A lone tryptophan, set in a helix with several leucines nearby, is the landmark of this binding site on YeiW, a UPF0153 family protein from Escherichia coli. Facing it is a helical minibinder of 68 residues.

Target sequence: MECRPGCGACCTAPSISSPIPGMPDGKPANTPCIQLDEQQRCKIFTSPLRPKVCAGLQASAEMCGNSRQQAMTWLIDLEMLTAP

Starting binder: SLEEELRREARALWDIIVENGEAISKKKFSEAMKALSEFIRALKSGKVSEEEMEKLFDKLADAVAEIQ

This is the structural model for those sequences.
């Protein structure tokens, strides 16, 4: 399965505990990453400063579903149900 | 409680999946994600016994072990 162009769900819904350029404390859940551009693409996609977890979010039917909204729902559910 | 511990442990397994996801074959990634999705769905329903929750968790943990 391949990513939907302009989806942005993985750069928005998950919390990230590692530092991101422009967000030194990481990113809270359900918050657009500061490094997303206007076309929902990562500005630091090829940078060594990109968090490893961002590269690890491969497209999958279970996470991505059939729409951006389904992906957002799955990821937000995960964040809420597994939050400390 | 058992459910709270399983939620915390599932979070740790999610972190392992995404931290290693670039290096994981698509097949192993998909199997881990399938197991995680079953676990999350069961948690969300609130209608699955603790015994079944443990079985779903064990399936998830086994799938993640195949990653490492």
């Amino acid at each position: 399965m391949e990513c939907r162009p302009g989806c942005g769900a993985c750069c928005t819904a998950p919390s990230i505990s590692s530092p991101i350029p422009g967000m030194p404390d990481g990113k809270p859940a359900n918050t657009p990453c500061i490094q997303l551009d206007e076309q929902q693409r990562c500005k630091i996609f090829t940078s060594p400063l990109r968090p490893k977890v961002c590269a690890g979010l491969q497209a999958s039917a279970e996470m991505c579903g059939n729409s951006r909204q389904q992906a957002m729902t799955w990821l937000i559910d995960l964040e809420m149900l597994t939050a400390p | 409680s058992l459910e709270e511990e399983l939620r915390r442990e599932a979070r740790a397994l999610w972190d392992i999946i995404v931290e290693n996801g670039e290096a994981i074959s698509k097949k192993k990634f998909s199997e881990a994600m399938k197991a995680l999705s079953e676990f999350i769905r069961a948690l969300k329903s609130g209608k699955v016994s603790e015994e079944e929750m443990e079985k779903l968790f064990d399936k998830l943990a086994d799938a993640v072990a195949e990653i490492q």

Every structure here, and every gain, loss or tie, is computed rather than measured. Each step edits the template, meaning the best binder so far.

## Step 1: Changing side-chain sizes

Checked in silico, p.Trp14Ile, p.Glu19Tyr, p.Met33Thr and p.Leu36Phe look like a downgrade. In the binder's first helix, Trp14 spans the target's Leu57, Trp74, Leu75 and Leu78, whereas isoleucine reaches only Leu78. Binder position 19 stays peripheral. In the second helix, Thr33 trades target Met63 for Glu62, and Phe36 adds target Thr82. Losing the broad indole ring is a plausible cause, though it is not isolated. The template stands.

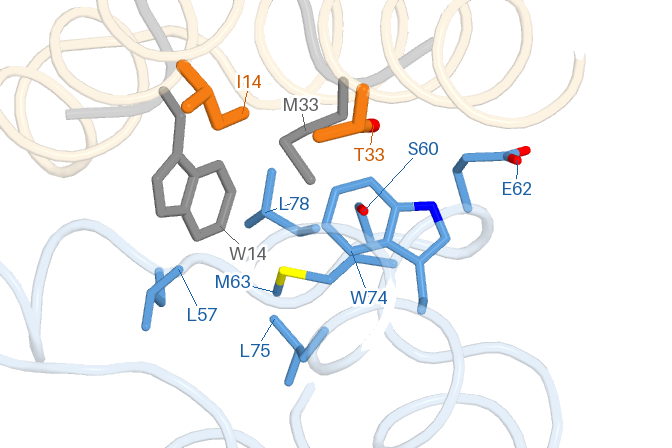
Edits p.Met33Thr and p.Trp14Ile near target Leu57, Met63, Trp74 and Leu78, with old side chains gray, new ones orange and target residues blue. In every panel, a dashed line is a polar contact in that particular model; the text follows the consensus of the predictions, so the two can differ.

## Step 2: Positions 15, 19 and 29

The way I read the prediction, p.Asp15Glu, p.Glu19Ile and p.Phe29Leu are a gain for binding. The binder's Ile19 rests against target Lys52, which glutamate only grazed. Its Leu29 gives up the ring's packing against target Gln58 and Ser60, and its Glu15 has no lasting contact. The new nonpolar packing may help, but the edits share the credit and all enter the template.

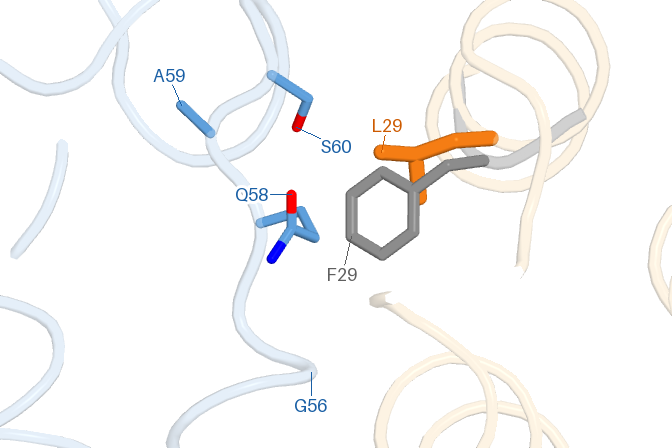
Edit p.Phe29Leu beside target Gln58, Ala59 and Ser60.

## Step 3: Similar side chains

If I had to sum up p.Lys34Arg, p.Ile40Leu, p.Asp62Asn and p.Ile67Leu in a word, the prediction would be "neutral". Binder Arg34 meets target Glu62 as lysine did. Binder Leu40 spreads from target Leu78 to Trp74 and Leu81 as well, but binder Leu36 leaves Leu78. The other edits lie in the third helix, off the interface. None is kept.

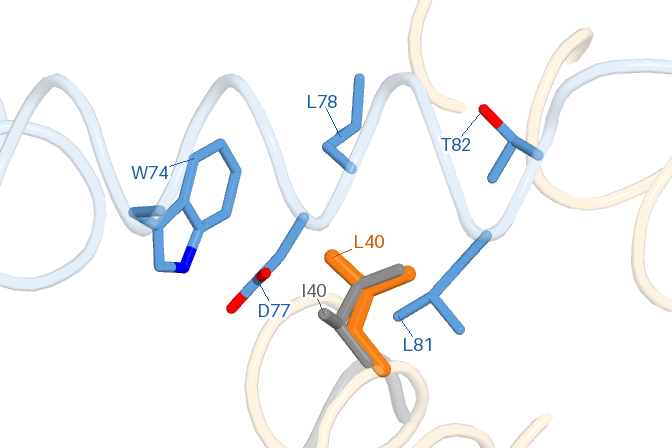
Edit p.Ile40Leu among target Trp74, Leu78 and Leu81.

## Step 4: Redistributing charge

The computed effect of p.Val18Arg, p.Glu22Ala, p.Lys26Arg and p.Ser30Asp is improved target engagement. Binder Arg18 retains valine's packing against target Val53 and Leu57 and adds a backbone-to-backbone hydrogen bond with Leu57. Binder Ala22 exchanges contact with target Ala55 for a similar bond to Gly56.

The binder's Arg26 also bonds to the backbone of target Ala59, where lysine had no steady partner, while its Asp30 only brushes target Ser60. Together, the edits seem to secure this stretch of target backbone, and all are carried forward.

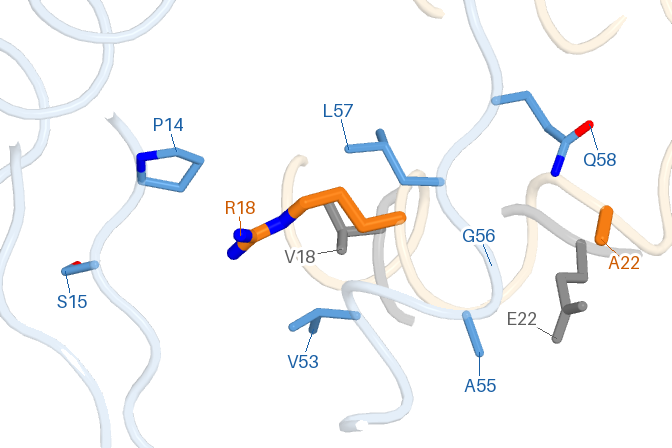
Edits p.Val18Arg and p.Glu22Ala along target Val53, Ala55, Gly56 and Leu57.

## Step 5: More hydrophobic surface

What p.Arg18Phe, p.Ala22Leu, p.Arg26Trp and p.Ile40Leu do to predicted binding is weaken it sharply. Each finds new packing on the target: Phe18 with Pro14 and Ile16, Leu22 with Gly56, Trp26 with Met1, and Leu40 with Trp74 and Asp77. However, the hydrogen bonds to target Leu57 and Ala59 disappear. Extra greasy contact appears a poor substitute for them, and the template is unchanged.

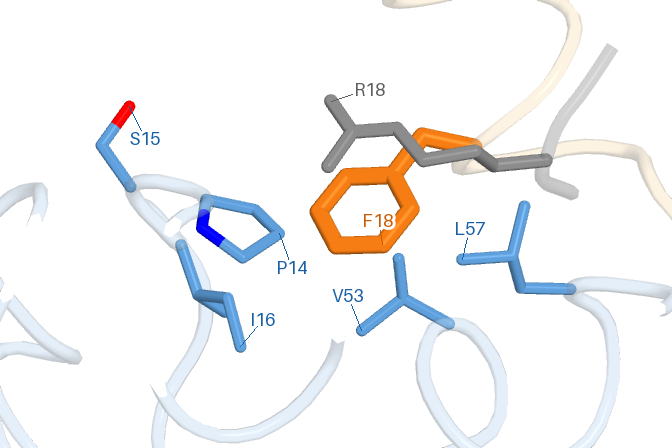
Edit p.Arg18Phe near target Pro14, Ile16, Val53 and Leu57.

## Step 6: Positions 40, 43 and 55

With p.Ile40Leu, p.Leu43Val and p.Lys55Arg, the binder is expected to bind about as before. Its Leu40 again covers target Trp74, Leu78 and Leu81, and its Leu36 again loses Leu78, suggesting that packing is merely redistributed. The shorter Val43 only skims target Leu81, and binder position 55 remains out of contact. These edits are dropped.

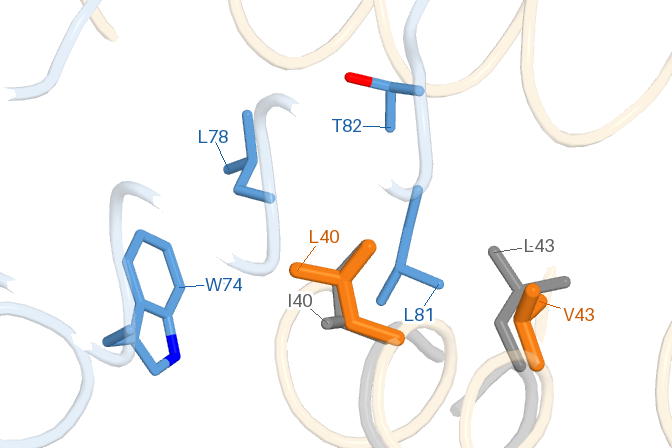
Edits p.Ile40Leu and p.Leu43Val facing target Trp74, Leu78 and Leu81.

## Step 7: Neighbours in the first helix

Run in silico, p.Arg18Val with p.Ile19Gln looks like a downgrade. Valine still touches target Val53 and Leu57 but lacks the backbone bond to Leu57, and binder Ala22 loses its bond to target Gly56. Glutamine keeps target Val53 while letting go of Lys52. Either edit could contribute, and neither is kept.

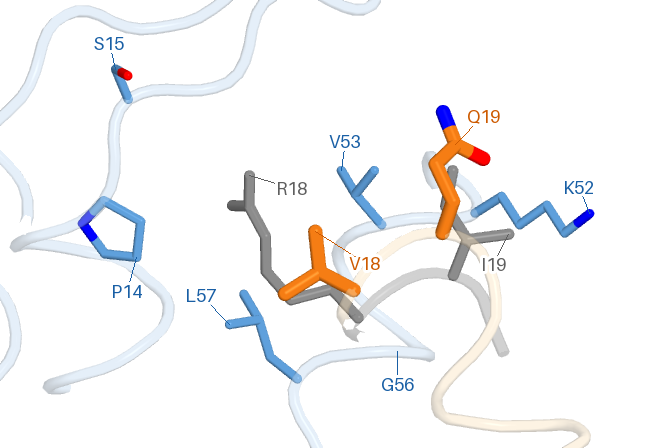
Edits p.Arg18Val and p.Ile19Gln beside target Lys52, Val53 and Leu57.

## Step 8: Methionine and leucine

As I see it, p.Trp14Met with p.Arg18Leu is a large loss for modelled binding. Methionine reaches target Leu78 and Thr82 but abandons Leu57, Trp74 and Leu75. Leucine preserves arginine's packing without its backbone bond. Binder Arg11 also loses its links to target Ser15 and Glu79. A slim chain probably cannot fill the space a tryptophan does, though both edits may matter. The template stays.

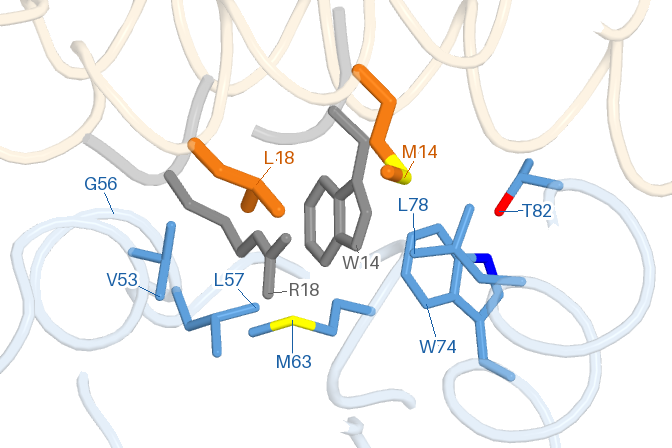
Edits p.Arg18Leu and p.Trp14Met near target Val53, Leu57, Trp74 and Leu78.

## Step 9: Amides and a methionine

In a few words, the prediction for p.Arg11Asn, p.Trp14Met, p.Gly21Asn and p.Asp30Gln is "far worse". This binder cannot be placed reliably on the target, so there are no new contacts to interpret. In the template, Arg11 forms a salt bridge with target Glu79, Trp14 covers the hydrophobic patch, Gly21 bonds to target Gly56, and Asp30 is marginal. Disturbing several anchors at once may be too much. Nothing carries forward.

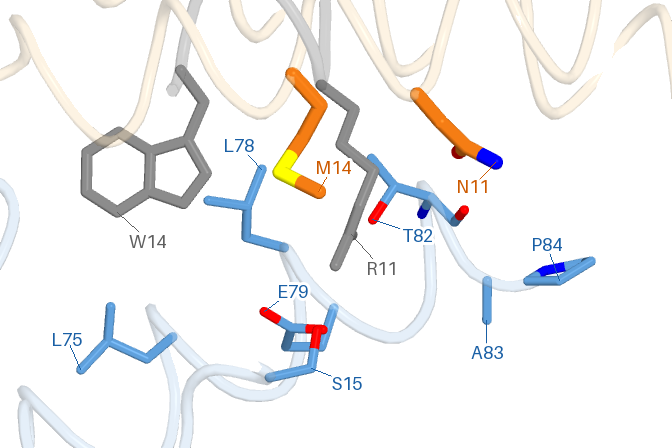
Edits p.Trp14Met and p.Arg11Asn with target Ser15, Leu78, Glu79 and Thr82.

## Step 10: A side chain at position 21

The predicted effect of p.Gly21Gln is greatly reduced engagement relative to the template. Glutamine lies against target Leu57 and Gln58 and bonds to the latter's backbone, but glycine's backbone bond with target Gly56 is gone. Binder Trp14 also loses target Leu57. This edit acts alone, and the likely lesson is that glycine permits a close approach that glutamine obstructs. Glycine stays.

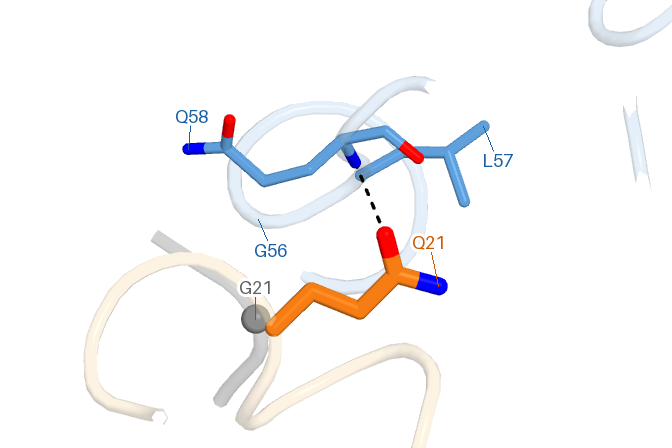
Edit p.Gly21Gln against target Gly56, Leu57 and Gln58.

## Step 11: Along the first helix

What p.Arg7Trp, p.Arg18Gln, p.Ile19Tyr and p.Ala22Met do to computed binding is weaken it. Binder Trp7 swaps a bond to the backbone of target Leu81 for packing along the target's tail. Binder Gln18 and Tyr19 gain hydrogen bonds to target Ser15 and Ser17, respectively. Yet Gln18 and Met22 lack the backbone bonds to target Leu57 and Gly56, which the new contacts apparently cannot replace. The template is retained.

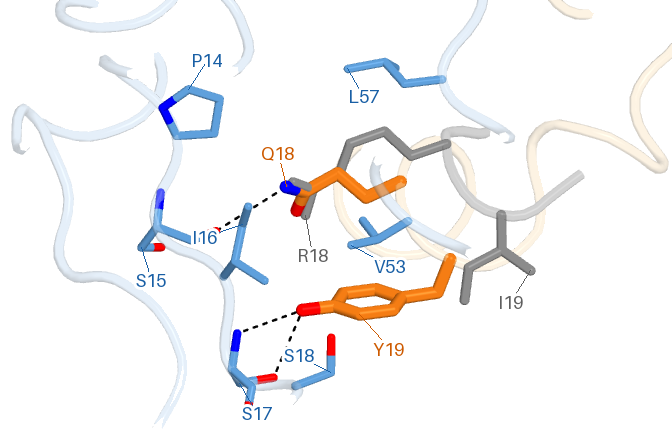
Edits p.Arg18Gln and p.Ile19Tyr near target Ser15, Ser17, Val53 and Leu57.

## Step 12: Valine alone

With p.Arg18Val, the binder may well bind less avidly, according to the prediction. Packing against target Val53 and Leu57 survives, but the backbone bonds from binder positions 18 and 22 to target Leu57 and Gly56 do not. This isolates a benefit of arginine, which stays. Since these bonds involve main-chain atoms, its side chain presumably helps indirectly, by setting how the helix sits.

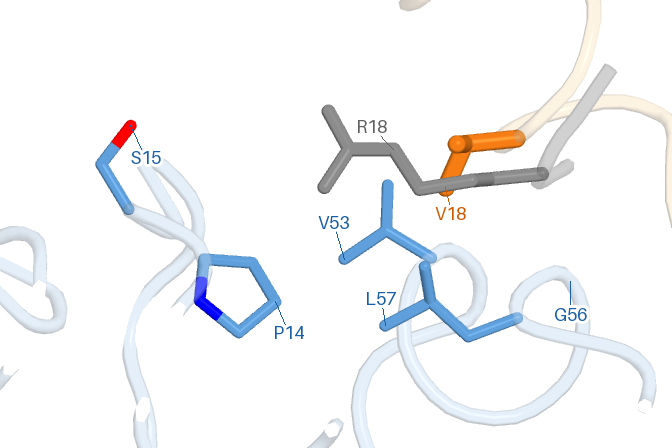
Edit p.Arg18Val beside target Val53, Gly56 and Leu57.

## Step 13: Alanine at position 43

Checked in silico, p.Leu43Ala looks like an upgrade. Alanine, in the second helix, still touches target Leu81. Farther away, binder Trp14 gains target Met63, and binder Arg18 gains a bond to the backbone of target Ser15, while some contacts lapse, including binder Arg7's bond to target Leu81. The smaller residue may let the binder settle differently, though the local contact does not explain the gain. Ala43 joins the template.

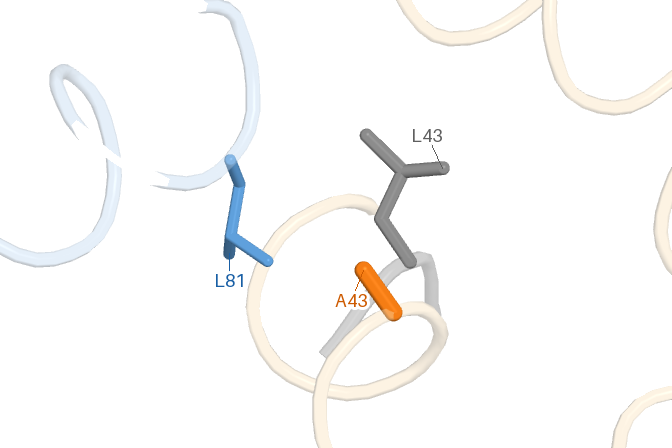
Edit p.Leu43Ala next to target Leu81.

## Step 14: Positions 11 and 18

To my eye, p.Arg11Tyr with p.Arg18Met is a heavy loss for predicted binding. Tyrosine still leans on target Thr82, but forfeits the salt bridge with Glu79 and the hydrogen bonds to Ser15 and Thr82. Methionine touches target Val53 and Leu57 without bonding to Ser15 or Leu57. Bulk seems unable to stand in for arginine's charge and hydrogen-bond donors, and the template keeps both arginines.

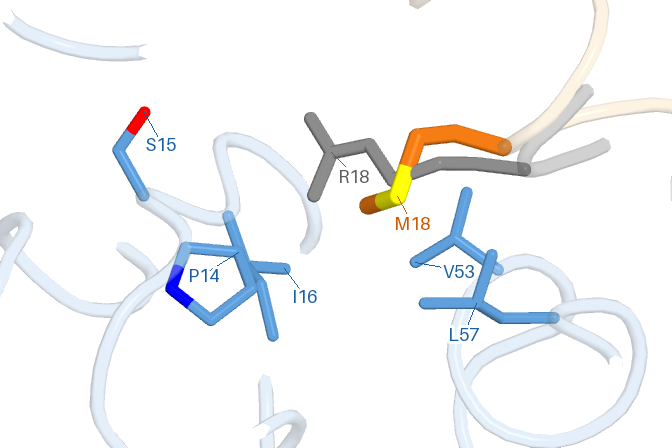
Edit p.Arg18Met near target Ser15, Val53 and Leu57.

## Step 15: Polar edits in the second helix

My one word for the computed result of p.Lys34His and p.Ser37Asn is "better". Where lysine simply lay against target Glu62, histidine adds hydrogen bonds through both backbone and side chain. Asparagine preserves serine's bonds to target Glu62 and Trp74 and also packs against Glu62. A closer polar fit around this glutamate is a reasonable explanation, and the pair enters the template together.

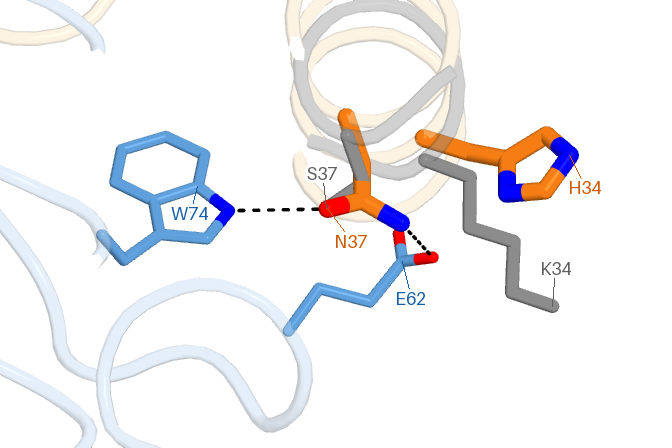
Edits p.Ser37Asn and p.Lys34His facing target Glu62 and Trp74.

## Step 16: Proline at position 18

The modelled effect of p.Arg18Pro is much weaker target engagement. Proline retains contact with target Val53 but loses the bonds to Ser15 and Leu57, and binder Ala22 parts from target Gly56 and Gln58. Proline has no backbone amide hydrogen and tends to distort helices, which probably compounds the loss of arginine. The edit is discarded.

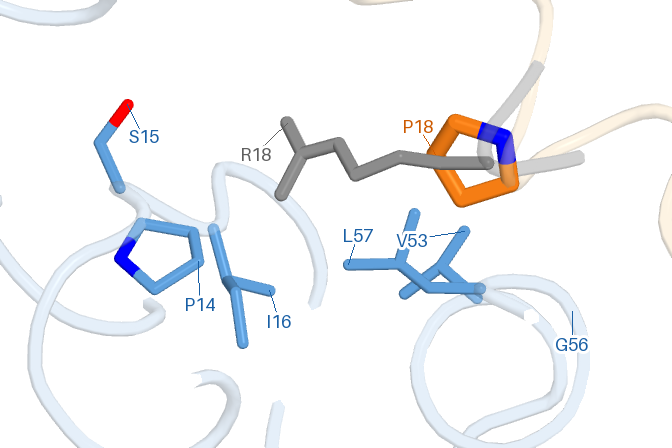
Edit p.Arg18Pro among target Ser15, Val53, Gly56 and Leu57.

## What this target wants

The best design is the template from step 15, which combines the edits of steps 2, 4, 13 and 15. It is predicted to bind far better than the start, with a confidently modelled interface.

Final binder: SLEEELRREARALWEIIRINGAAISRKKLDEAMHALNEFIRAAKSGKVSEEEMEKLFDKLADAVAEIQ

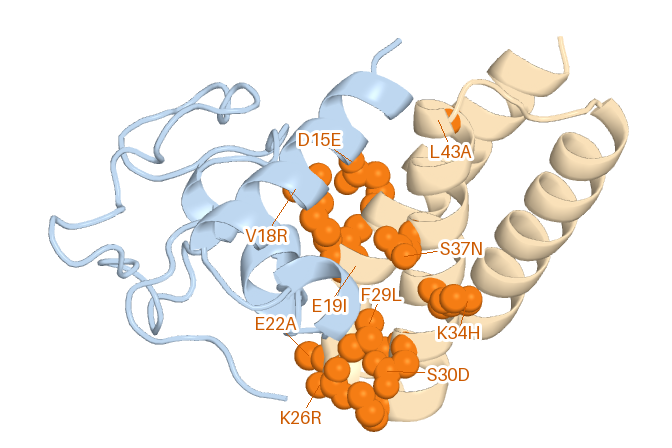
The whole final complex, with the target pale blue, the binder pale orange and side chains that differ from the start as orange spheres.

The predictions favor a broad aromatic residue flanked by arginines on the binder's first helix. Trp14 covers the target's hydrophobic patch around Trp74, Arg11 pairs with target Glu79, and Arg18 links target Ser15 and Leu57. Support is most direct for Arg18, since the other two change only alongside other edits. Small residues, Gly21 and Ala22, appear to suit the close approach to target Gly56.

On the second helix, they favor Arg26 reaching the backbone of target Ala59, hydrogen-bonding His34 and Asn37 around target Glu62, and a small Ala43 beside target Leu81. Nonpolar residues at binder positions 36 and 40 cover target Trp74 and Leu78, with no evident advantage for leucine over isoleucine at 40.

They argue against shrinking the binder's Trp14, adding bulk at Gly21, or replacing Arg11 and Arg18 with uncharged residues. Above all, they disfavor extra packing that comes at the expense of hydrogen bonds to the target's backbone from Gly56 to Ala59.